The target is the DUF7674 domain-containing protein.

Target sequence: MIQKQEIMDFFLSACPSYKERWLEYVRDSYDDGEERLLYVDIGDFTSHVVDLYQKKMLDEFPGIFEVVENLHTNGDSYVREAATIGFLESLQNHSSHVELDPEVFVCYLHPVSLRWWDALNRFWSGKIPFVGIED

Starting nanobody, numbered sequentially along the chain like the target: QVQLQESGGGLVQPGGSLRLSCAASGFTISNHSLYWVRQAPEKGLEWVSTIYVEGNLTYYKDSVKGRFTVSRDNAKNTLYLQMNSLKPEDAAQYYCATSDLSIEPPYFYRGQGTQVTVSS

A model of the two together, with the target as the first chain:
């Protein structure tokens, strides 16, 4: 099972172009010994992914989205949530901020990631199933 | 069986306060990111707030920032939304929502909701 601590290492391995930005981001965001916030870290990475798309620097994308699929299929429950809520949702949000249609990334999504992408889209369109006891 | 039950809605005057609760059963809320969303009549679903699985990381829609506070009590398995300085535009049906990764295909879920009405 992939653990929380391994997530950023997987992304850095798949996306070498992020390495320099990552070192700068960590230096600027955390003091020595401070515990990192994974969802904030993933958010910075997804901003980089959007930047790469806008610059048409797409060579690393197949590897990046293979990592995302592995997080969904081989991660524990925390890691699976981070892949969807931390990465996929953040990718949608960052894309929207720069007026990029987030659907441009769909062609890179593997099967499990795509099902969660579709679930996010249903959520934001208001198609949220009720779960509870009816009165 | 996963269940979400919102409560604490009601009628308040502008500037008033309400505290919404979302009682969860069938899962442990500390392992999940949770959302407050709202829907006014004939309008789309609007995101209000998120509390991530990292328990101190919260985000808010700009229009409620500084007025609303999301929190959770893991011992009671309950999510809260403290709403202060309520405005007429805050009137809506409020839902808590989360995901269930244990089923195929995975889904986001909400409770039945609780109504917040703001009138002078």
């Amino acid at each position: 099972m992939i653990q929380k601590q391994e997530i950023m290492d997987f992304f850095l391995s798949a996306c070498p172009s992020y390495k320099e930005r990552w070192l700068e981001y960590v230096r600027d965001s955390y003091d020595d010994g401070e515990e990192r916030l994974l969802y904030v870290d993933i958010g910075d990475f997804t901003s980089h992914v959007v930047d790469l798309y806008q610059k048409k620097m797409l060579d690393e994308f197949p590897g990046i989205f293979e990592v995302v699929e592995n997080l969904h299929t081989n991660g524990d429950s925390y890691v699976r949530e981070a892949a969807t809520i931390g990465f996929l949702e953040s990718l949608q949000n960052h894309s929207s901020h720069v007026e990029l249609d987030p659907e441009v990334f769909v062609c890179y999504l593997h099967p499990v990631s795509l099902r969660w992408w579709d679930a996010l889209n249903r959520f934001w369109s208001g198609k949220i199933p009720f779960v509870g006891i009816e009165d | 069986q996963v269940q979400l039950q919102e409560s604490g809605g009601g009628l308040v005057q502008p500037g008033g306060s309400l505290r919404l609760s979302c009682a969860a059963s069938g899962f442990t809320i500390s392992n999940h990111s949770l959302y407050w969303v709202r829907q006014a009549p004939e309008k789309g679903l609007e995101w209000v707030s998120t509390i991530y699985v990292e328990g101190n990381l919260t985000y808010y829609k700009d229009s409620v920032k500084g007025r609303f506070t999301v929190s959770r009590d893991n011992a009671k398995n309950t999510l809260y939304l403290q709403m202060n300085s309520l405005k007429p535009e805050d009137a809506a049906q409020y839902y808590c929502a989360t995901s269930d990764l244990s089923i195929e295909p995975p889904y986001f879920y909400r409770g039945q909701g609780t109504q917040v009405t703001v009138s002078s």

However plausible they seem, all structures and binding effects described here are computed predictions, not measurements.

## Mutant 1: positions 31, 53, 54 and 107

With p.Asn31His, p.Val53Trp, p.Glu54Ile and p.Tyr107Met, the binder is predicted to hold the target far less firmly than its parent, meaning the best design so far. In the parent's CDR2, Val53 rests against target Tyr39 and Tyr78. Binder Glu54 forms a salt bridge with target Lys4 and hydrogen bonds with target Tyr78 and the backbone of Leu38 and Tyr39. Isoleucine cannot replace a carboxylate, and tryptophan may crowd the site, but the mutant has no reliable pose to confirm either explanation.

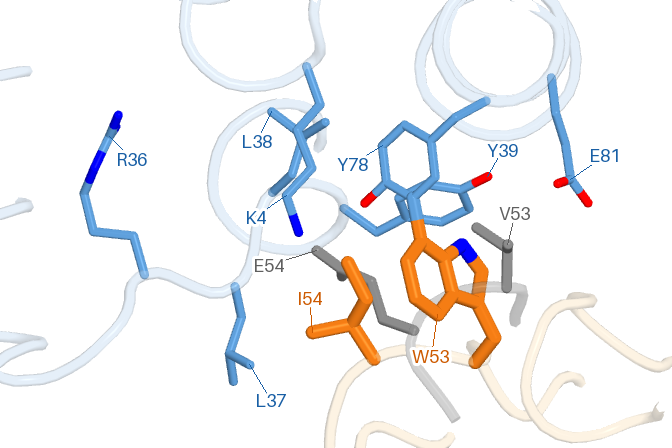
Mutations p.Glu54Ile and p.Val53Trp near target Lys4, Tyr39 and Tyr78, with old side chains gray, new ones orange and target residues blue. Only one of the repeated predictions is pictured each time, with dashes for its possible hydrogen bonds; only those that persist from model to model count as bonds in the text.

## Mutant 2: positions 54, 105, 107 and 108

The variant carrying p.Glu54Asp, p.Pro105Glu, p.Tyr107Ala and p.Phe108Ala is expected to bind much more weakly than the parent. No convincing complex emerges. Binder Phe108, in CDR3, normally sits among target Ile85, Trp116, Ala119, Leu120 and Phe123. Alanine would leave this hydrophobic patch largely uncovered, a likely cause, though the four mutations are not separated here.

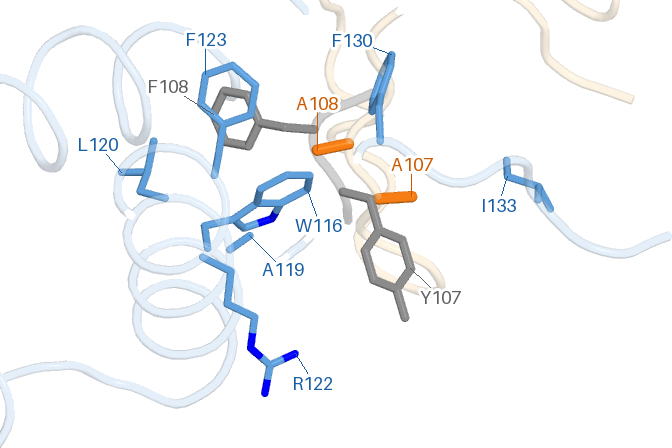
Mutations p.Phe108Ala and p.Tyr107Ala with target Trp116, Ala119, Leu120 and Phe123.

## Mutant 3: positions 33, 35, 54 and 101

Combining p.Ser33Lys, p.Tyr35Leu, p.Glu54Ala and p.Leu101Asp gives a mutant predicted to bind far worse. Its placement is uncertain. In the parent's CDR1, Ser33 and Tyr35 hydrogen-bond to target Glu81 and Glu89, respectively. Both hydroxyls disappear, as does the binder's Glu54 carboxylate, while the new Asp101 may repel target Glu81.

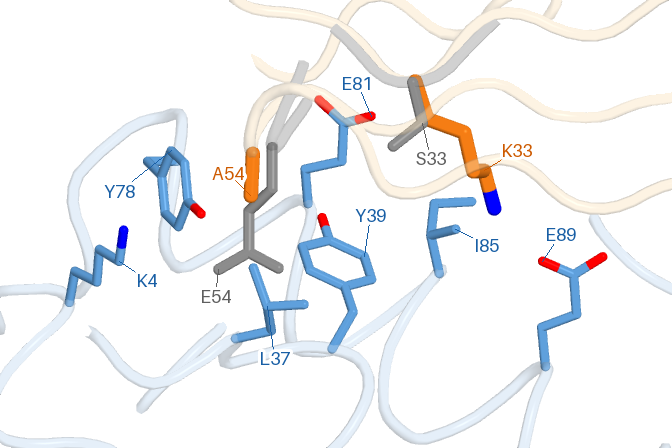
Mutations p.Glu54Ala and p.Ser33Lys, laid onto the parent's pose, with target Lys4, Tyr39, Glu81 and Glu89.

## Mutant 4: position 108

Once p.Phe108Lys is made, the modelled interaction is severely undermined. This mutation alone leaves the binder without a well-defined pose. The target's hydrophobic patch around Leu120 and Phe123 presumably suits a flat, nonpolar ring and offers little compensation for burying a charge.

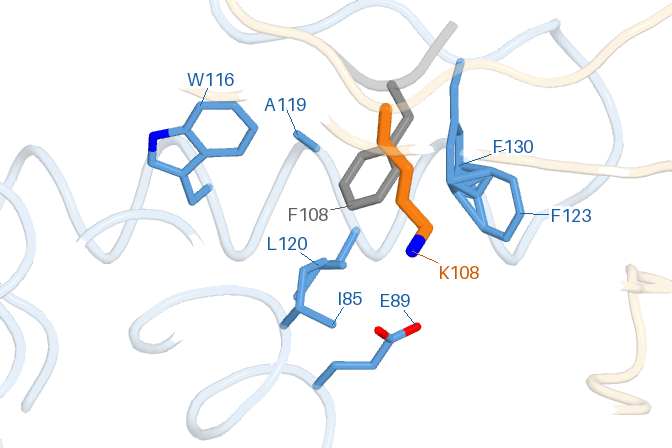
Mutation p.Phe108Lys amid target Ile85, Trp116, Leu120 and Phe123.

## Mutant 5: position 52

In predicted binding, the p.Tyr52Ile mutant underperforms the parent by a wide margin. Binder Tyr52 lies against target Tyr39 and Ile85, whereas the mutant cannot be placed reliably. Hydrophobicity alone seems insufficient here, perhaps because branched isoleucine lacks the ring's reach and flat face.

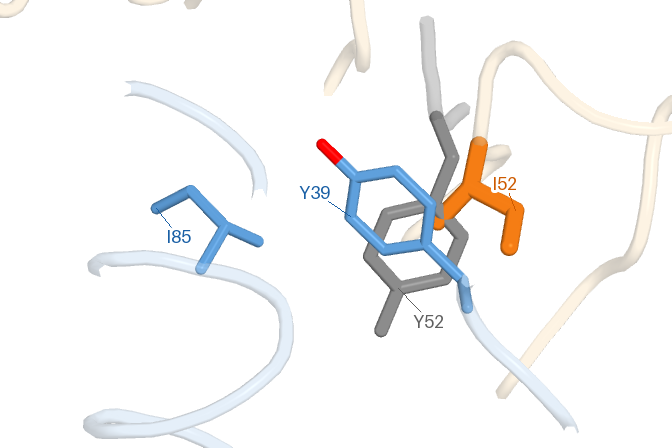
Mutation p.Tyr52Ile beside target Tyr39 and Ile85.

## Mutant 6: position 107

With p.Tyr107Ala, the binder is predicted to hold the target about as firmly as before. Tyrosine and alanine both merely graze target Trp116, so this ring appears dispensable, unlike its neighbour at binder position 108. The starting design remains the parent.

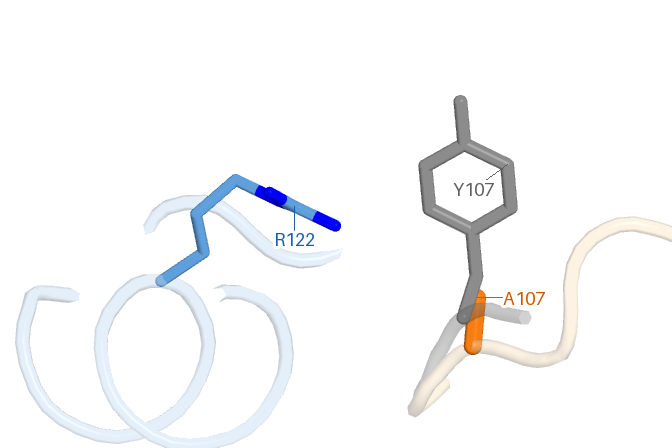
Mutation p.Tyr107Ala with target Arg122.

## Mutant 7: positions 33, 57, 104 and 108

The mutant with p.Ser33Ala, p.Leu57Arg, p.Glu104Arg and p.Phe108Glu is expected to show much weaker binding than the parent. Its binding geometry is unresolved. Charges replace binder Phe108 at the hydrophobic patch and binder Leu57 against target Val40, and the serine hydroxyl facing target Glu81 is lost. Any of these could contribute.

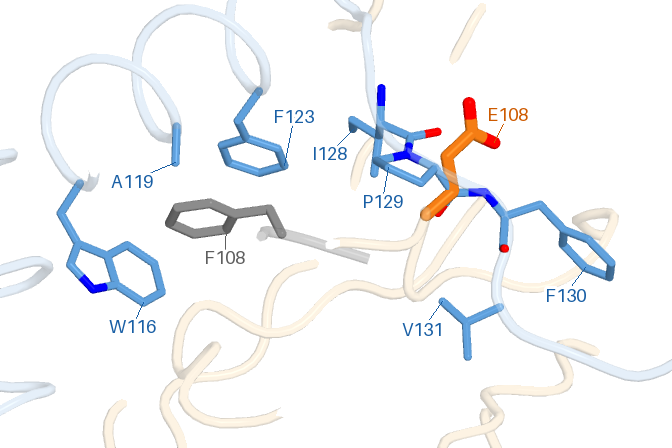
Mutation p.Phe108Glu, laid onto the parent's pose, with target Trp116, Ala119 and Phe123.

## Mutant 8: positions 54, 101, 104 and 107

The combination of p.Glu54Asp, p.Leu101Phe, p.Glu104Pro and p.Tyr107Ala binds worse, according to the prediction. Aspartate shortens the binder's acidic side chain near target Lys4, and phenylalanine adds bulk where leucine meets target Arg80, Glu81 and Trp116. Without a trustworthy pose, the cause stays open.

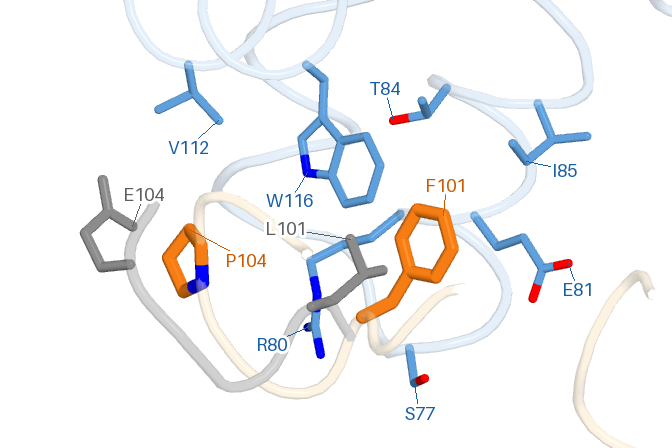
Mutations p.Leu101Phe and p.Glu104Pro with target Arg80, Glu81 and Trp116.

## Mutant 9: positions 32, 52, 104 and 106

Once p.His32Asn, p.Tyr52Trp, p.Glu104Tyr and p.Pro106Phe are made, the computed interaction is greatly weakened. No clear binding mode remains. Tryptophan may fit poorly against target Tyr39 and Ile85, and replacing the proline beside target Trp116 may reshape CDR3, but neither effect is isolated.

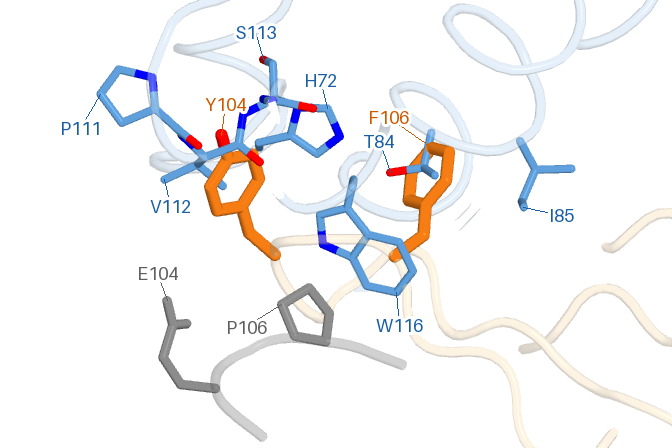
Mutations p.Pro106Phe and p.Glu104Tyr, laid onto the parent's pose, with target Thr84, Val112 and Trp116.

## Mutant 10: position 105

In predicted binding, the p.Pro105Glu mutant far outperforms the parent and takes its place. Neither proline nor glutamate touches the target steadily, so direct contacts do not explain the gain. Elsewhere, binder Leu101 gains a backbone hydrogen bond to target Arg80, and binder Ile103 settles against the same arginine. Binder Tyr35 reaches target Ile85, while binder Glu54 loses its hydrogen bond to target Tyr78. Removing proline may let CDR3 seat better, and a negative charge may suit the nearby target Arg115.

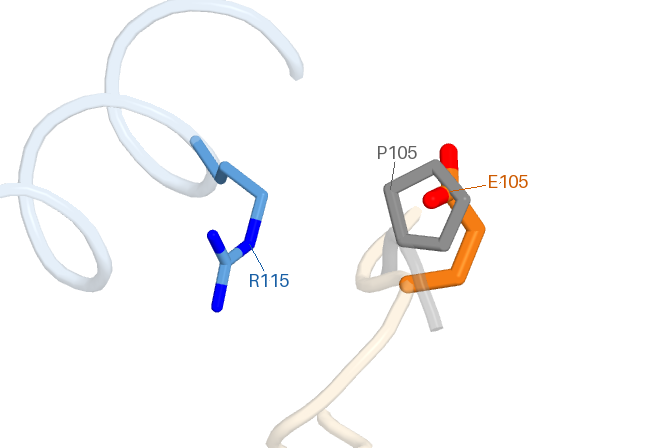
Mutation p.Pro105Glu with target Arg115.

## Mutant 11: positions 33, 35, 106 and 108

With p.Ser33Lys, p.Tyr35Val, p.Pro106Gly and p.Phe108Val, the binder is predicted to hold the target far less firmly than the new parent. The complex is no longer well defined. Two rings that meet target Phe123 shrink to valines, and the hydroxyl bonded to target Glu89 goes with them. Glycine may also loosen the loop beside target Arg115 and Trp116.

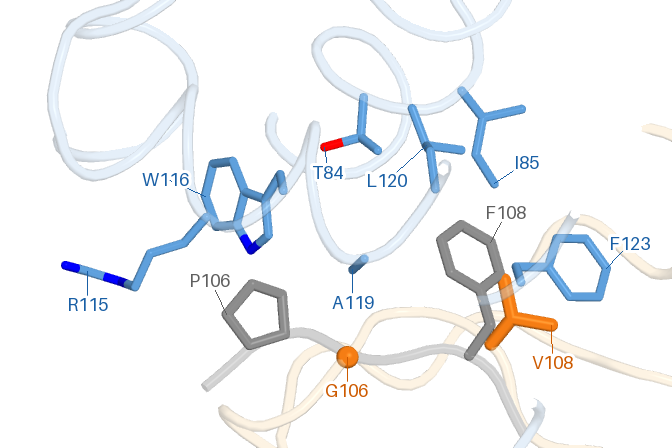
Mutations p.Phe108Val and p.Pro106Gly, laid onto the parent's pose, with target Arg115, Trp116 and Phe123.

## Mutant 12: positions 53, 57, 104 and 106

The mutant bearing p.Val53Asn, p.Leu57Ile, p.Glu104Gln and p.Pro106Val is expected to bind much more weakly than the parent. Polar asparagine may be a poor substitute for valine against target Tyr39 and Tyr78, and the binder again loses the proline resting on target Trp116. Both explanations are tentative, since no dependable pose is found.

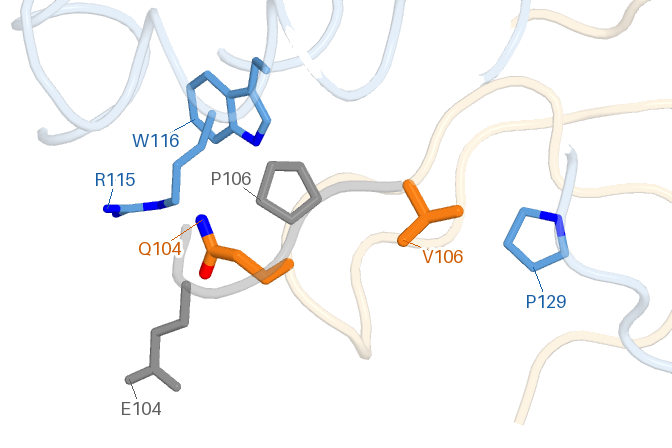
Mutations p.Pro106Val and p.Glu104Gln, laid onto the parent's pose, with target Arg115, Trp116 and Pro129.

## Mutant 13: positions 101, 103, 104 and 107

The mutant combining p.Leu101His, p.Ile103Thr, p.Glu104Pro and p.Tyr107Ala is predicted to bind better, and all four mutations are carried forward. Binder His101 keeps leucine's backbone hydrogen bond to target Arg80 and its contact with Glu81, and also fits against target Ser77, Arg80, Thr84 and Trp116. Binder Pro104 gains a backbone hydrogen bond to target Trp116. Binder Thr103 gives up isoleucine's hold on target Arg80 and Arg115, and binder position 107 stays peripheral.

Nearby, binder Ser102 gains a backbone hydrogen bond to target Arg80, and binder Glu105 now forms a salt bridge with target Arg115. The loop seems to fit better as a whole, though no single mutation can take the credit.

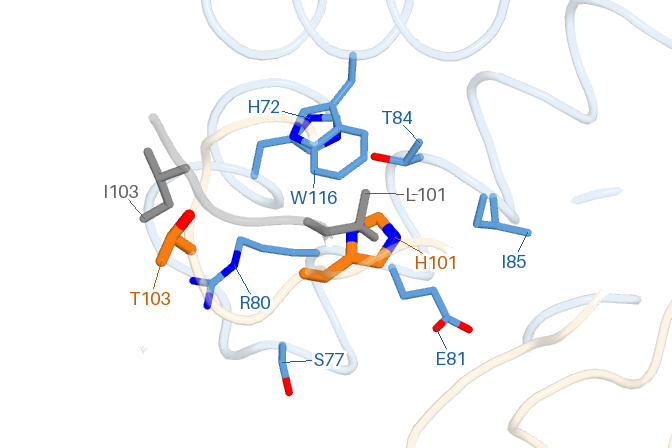
Mutations p.Leu101His and p.Ile103Thr with target Ser77, Arg80, Glu81, Thr84 and Trp116.

## Mutant 14: position 101

Once p.His101Phe is made in this new parent, the predicted interaction is sharply undermined. Phenylalanine keeps all of histidine's partners and adds target Ile85, while binder Tyr35 stops packing against target Glu89. These contacts hardly explain so large a loss. The partly polar site may prefer a smaller ring capable of hydrogen bonding, which is also consistent with mutant 8.

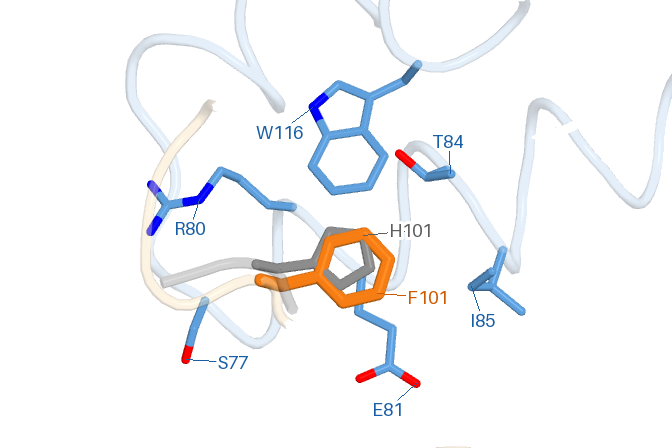
Mutation p.His101Phe among target Ser77, Arg80, Glu81, Thr84, Ile85 and Trp116.

## Mutant 15: positions 34, 54, 99 and 108

In computed binding, the mutant with p.Leu34Met, p.Glu54Asp, p.Ser99Phe and p.Phe108Asp underperforms the parent. Binder Asp108 retains only target Phe123 from the hydrophobic patch. However, binder Phe99 now covers target Ile85, Trp116, Leu120 and Phe123, a surface serine scarcely reached. The new ring may partly replace the lost one, which could explain why a pose survives here, unlike in other mutants lacking Phe108.

Binder Asp54 pairs with target Lys4 and hydrogen-bonds to target Tyr78, but loses the bond to the target's Tyr39 backbone. Binder position 34 has no lasting contact before or after.

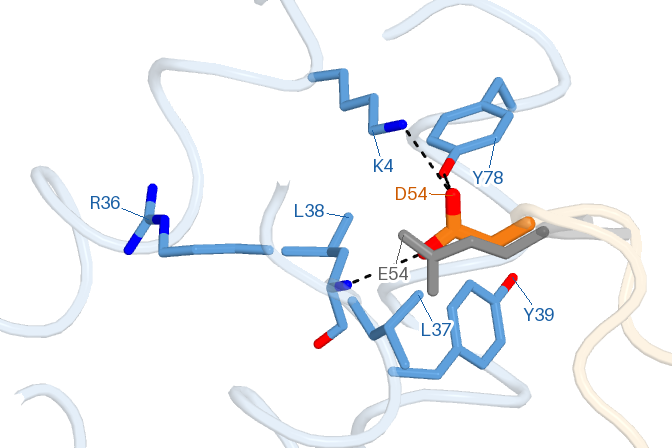
Mutation p.Glu54Asp with target Lys4, Leu38, Tyr39 and Tyr78.

## Mutant 16: position 97

With p.Ala97His, the binder is predicted to hold the target less firmly, and the parent is kept. Both side chains touch target Phe123, but with histidine present, binder Tyr35 loses its own contact with that ring. The larger residue probably disturbs its neighbour's packing.

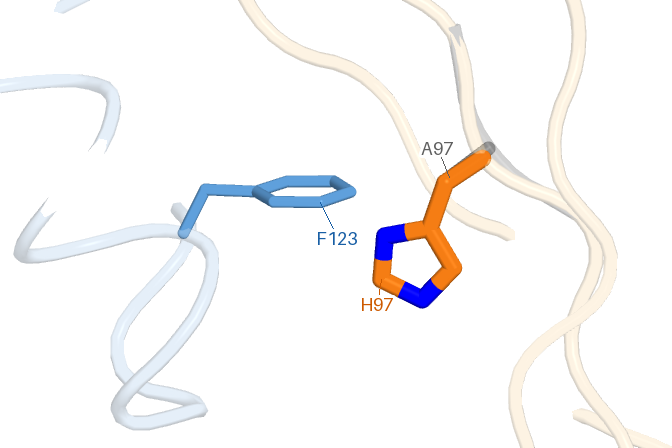
Mutation p.Ala97His beside target Phe123.

## What the predictions favor

The best design is mutant 13, whose predicted binding is far better than the starting nanobody's and whose interface is confidently modelled. It carries p.Leu101His, p.Ile103Thr, p.Glu104Pro, p.Pro105Glu and p.Tyr107Ala.

Final sequence: QVQLQESGGGLVQPGGSLRLSCAASGFTISNHSLYWVRQAPEKGLEWVSTIYVEGNLTYYKDSVKGRFTVSRDNAKNTLYLQMNSLKPEDAAQYYCATSDHSTPEPAFYRGQGTQVTVSS

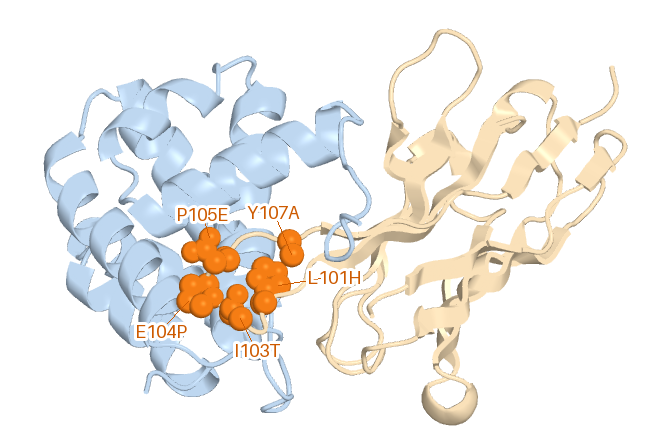
The whole final complex, with the target pale blue, the binder pale orange and side chains that differ from the start as orange spheres.

The predictions favor two aromatic anchors in the binder: Phe108 in the hydrophobic patch around target Trp116, Leu120 and Phe123, and Tyr52 against target Tyr39 and Ile85. In CDR3, they prefer histidine to phenylalanine at position 101, beside target Arg80 and Glu81, and glutamate to proline at 105, near target Arg115. Small alanine fares better than histidine at binder position 97, and position 107 needs no ring.

Less certainly, because these residues change only in combination, the predictions favor keeping the binder's hydrogen-bonding Ser33, Tyr35 and Glu54 and its nonpolar Val53, Leu57 and Pro106. They disfavor placing charge in the hydrophobic patch, trading the aromatic anchors for smaller side chains, and adding bulk merely to gain contacts.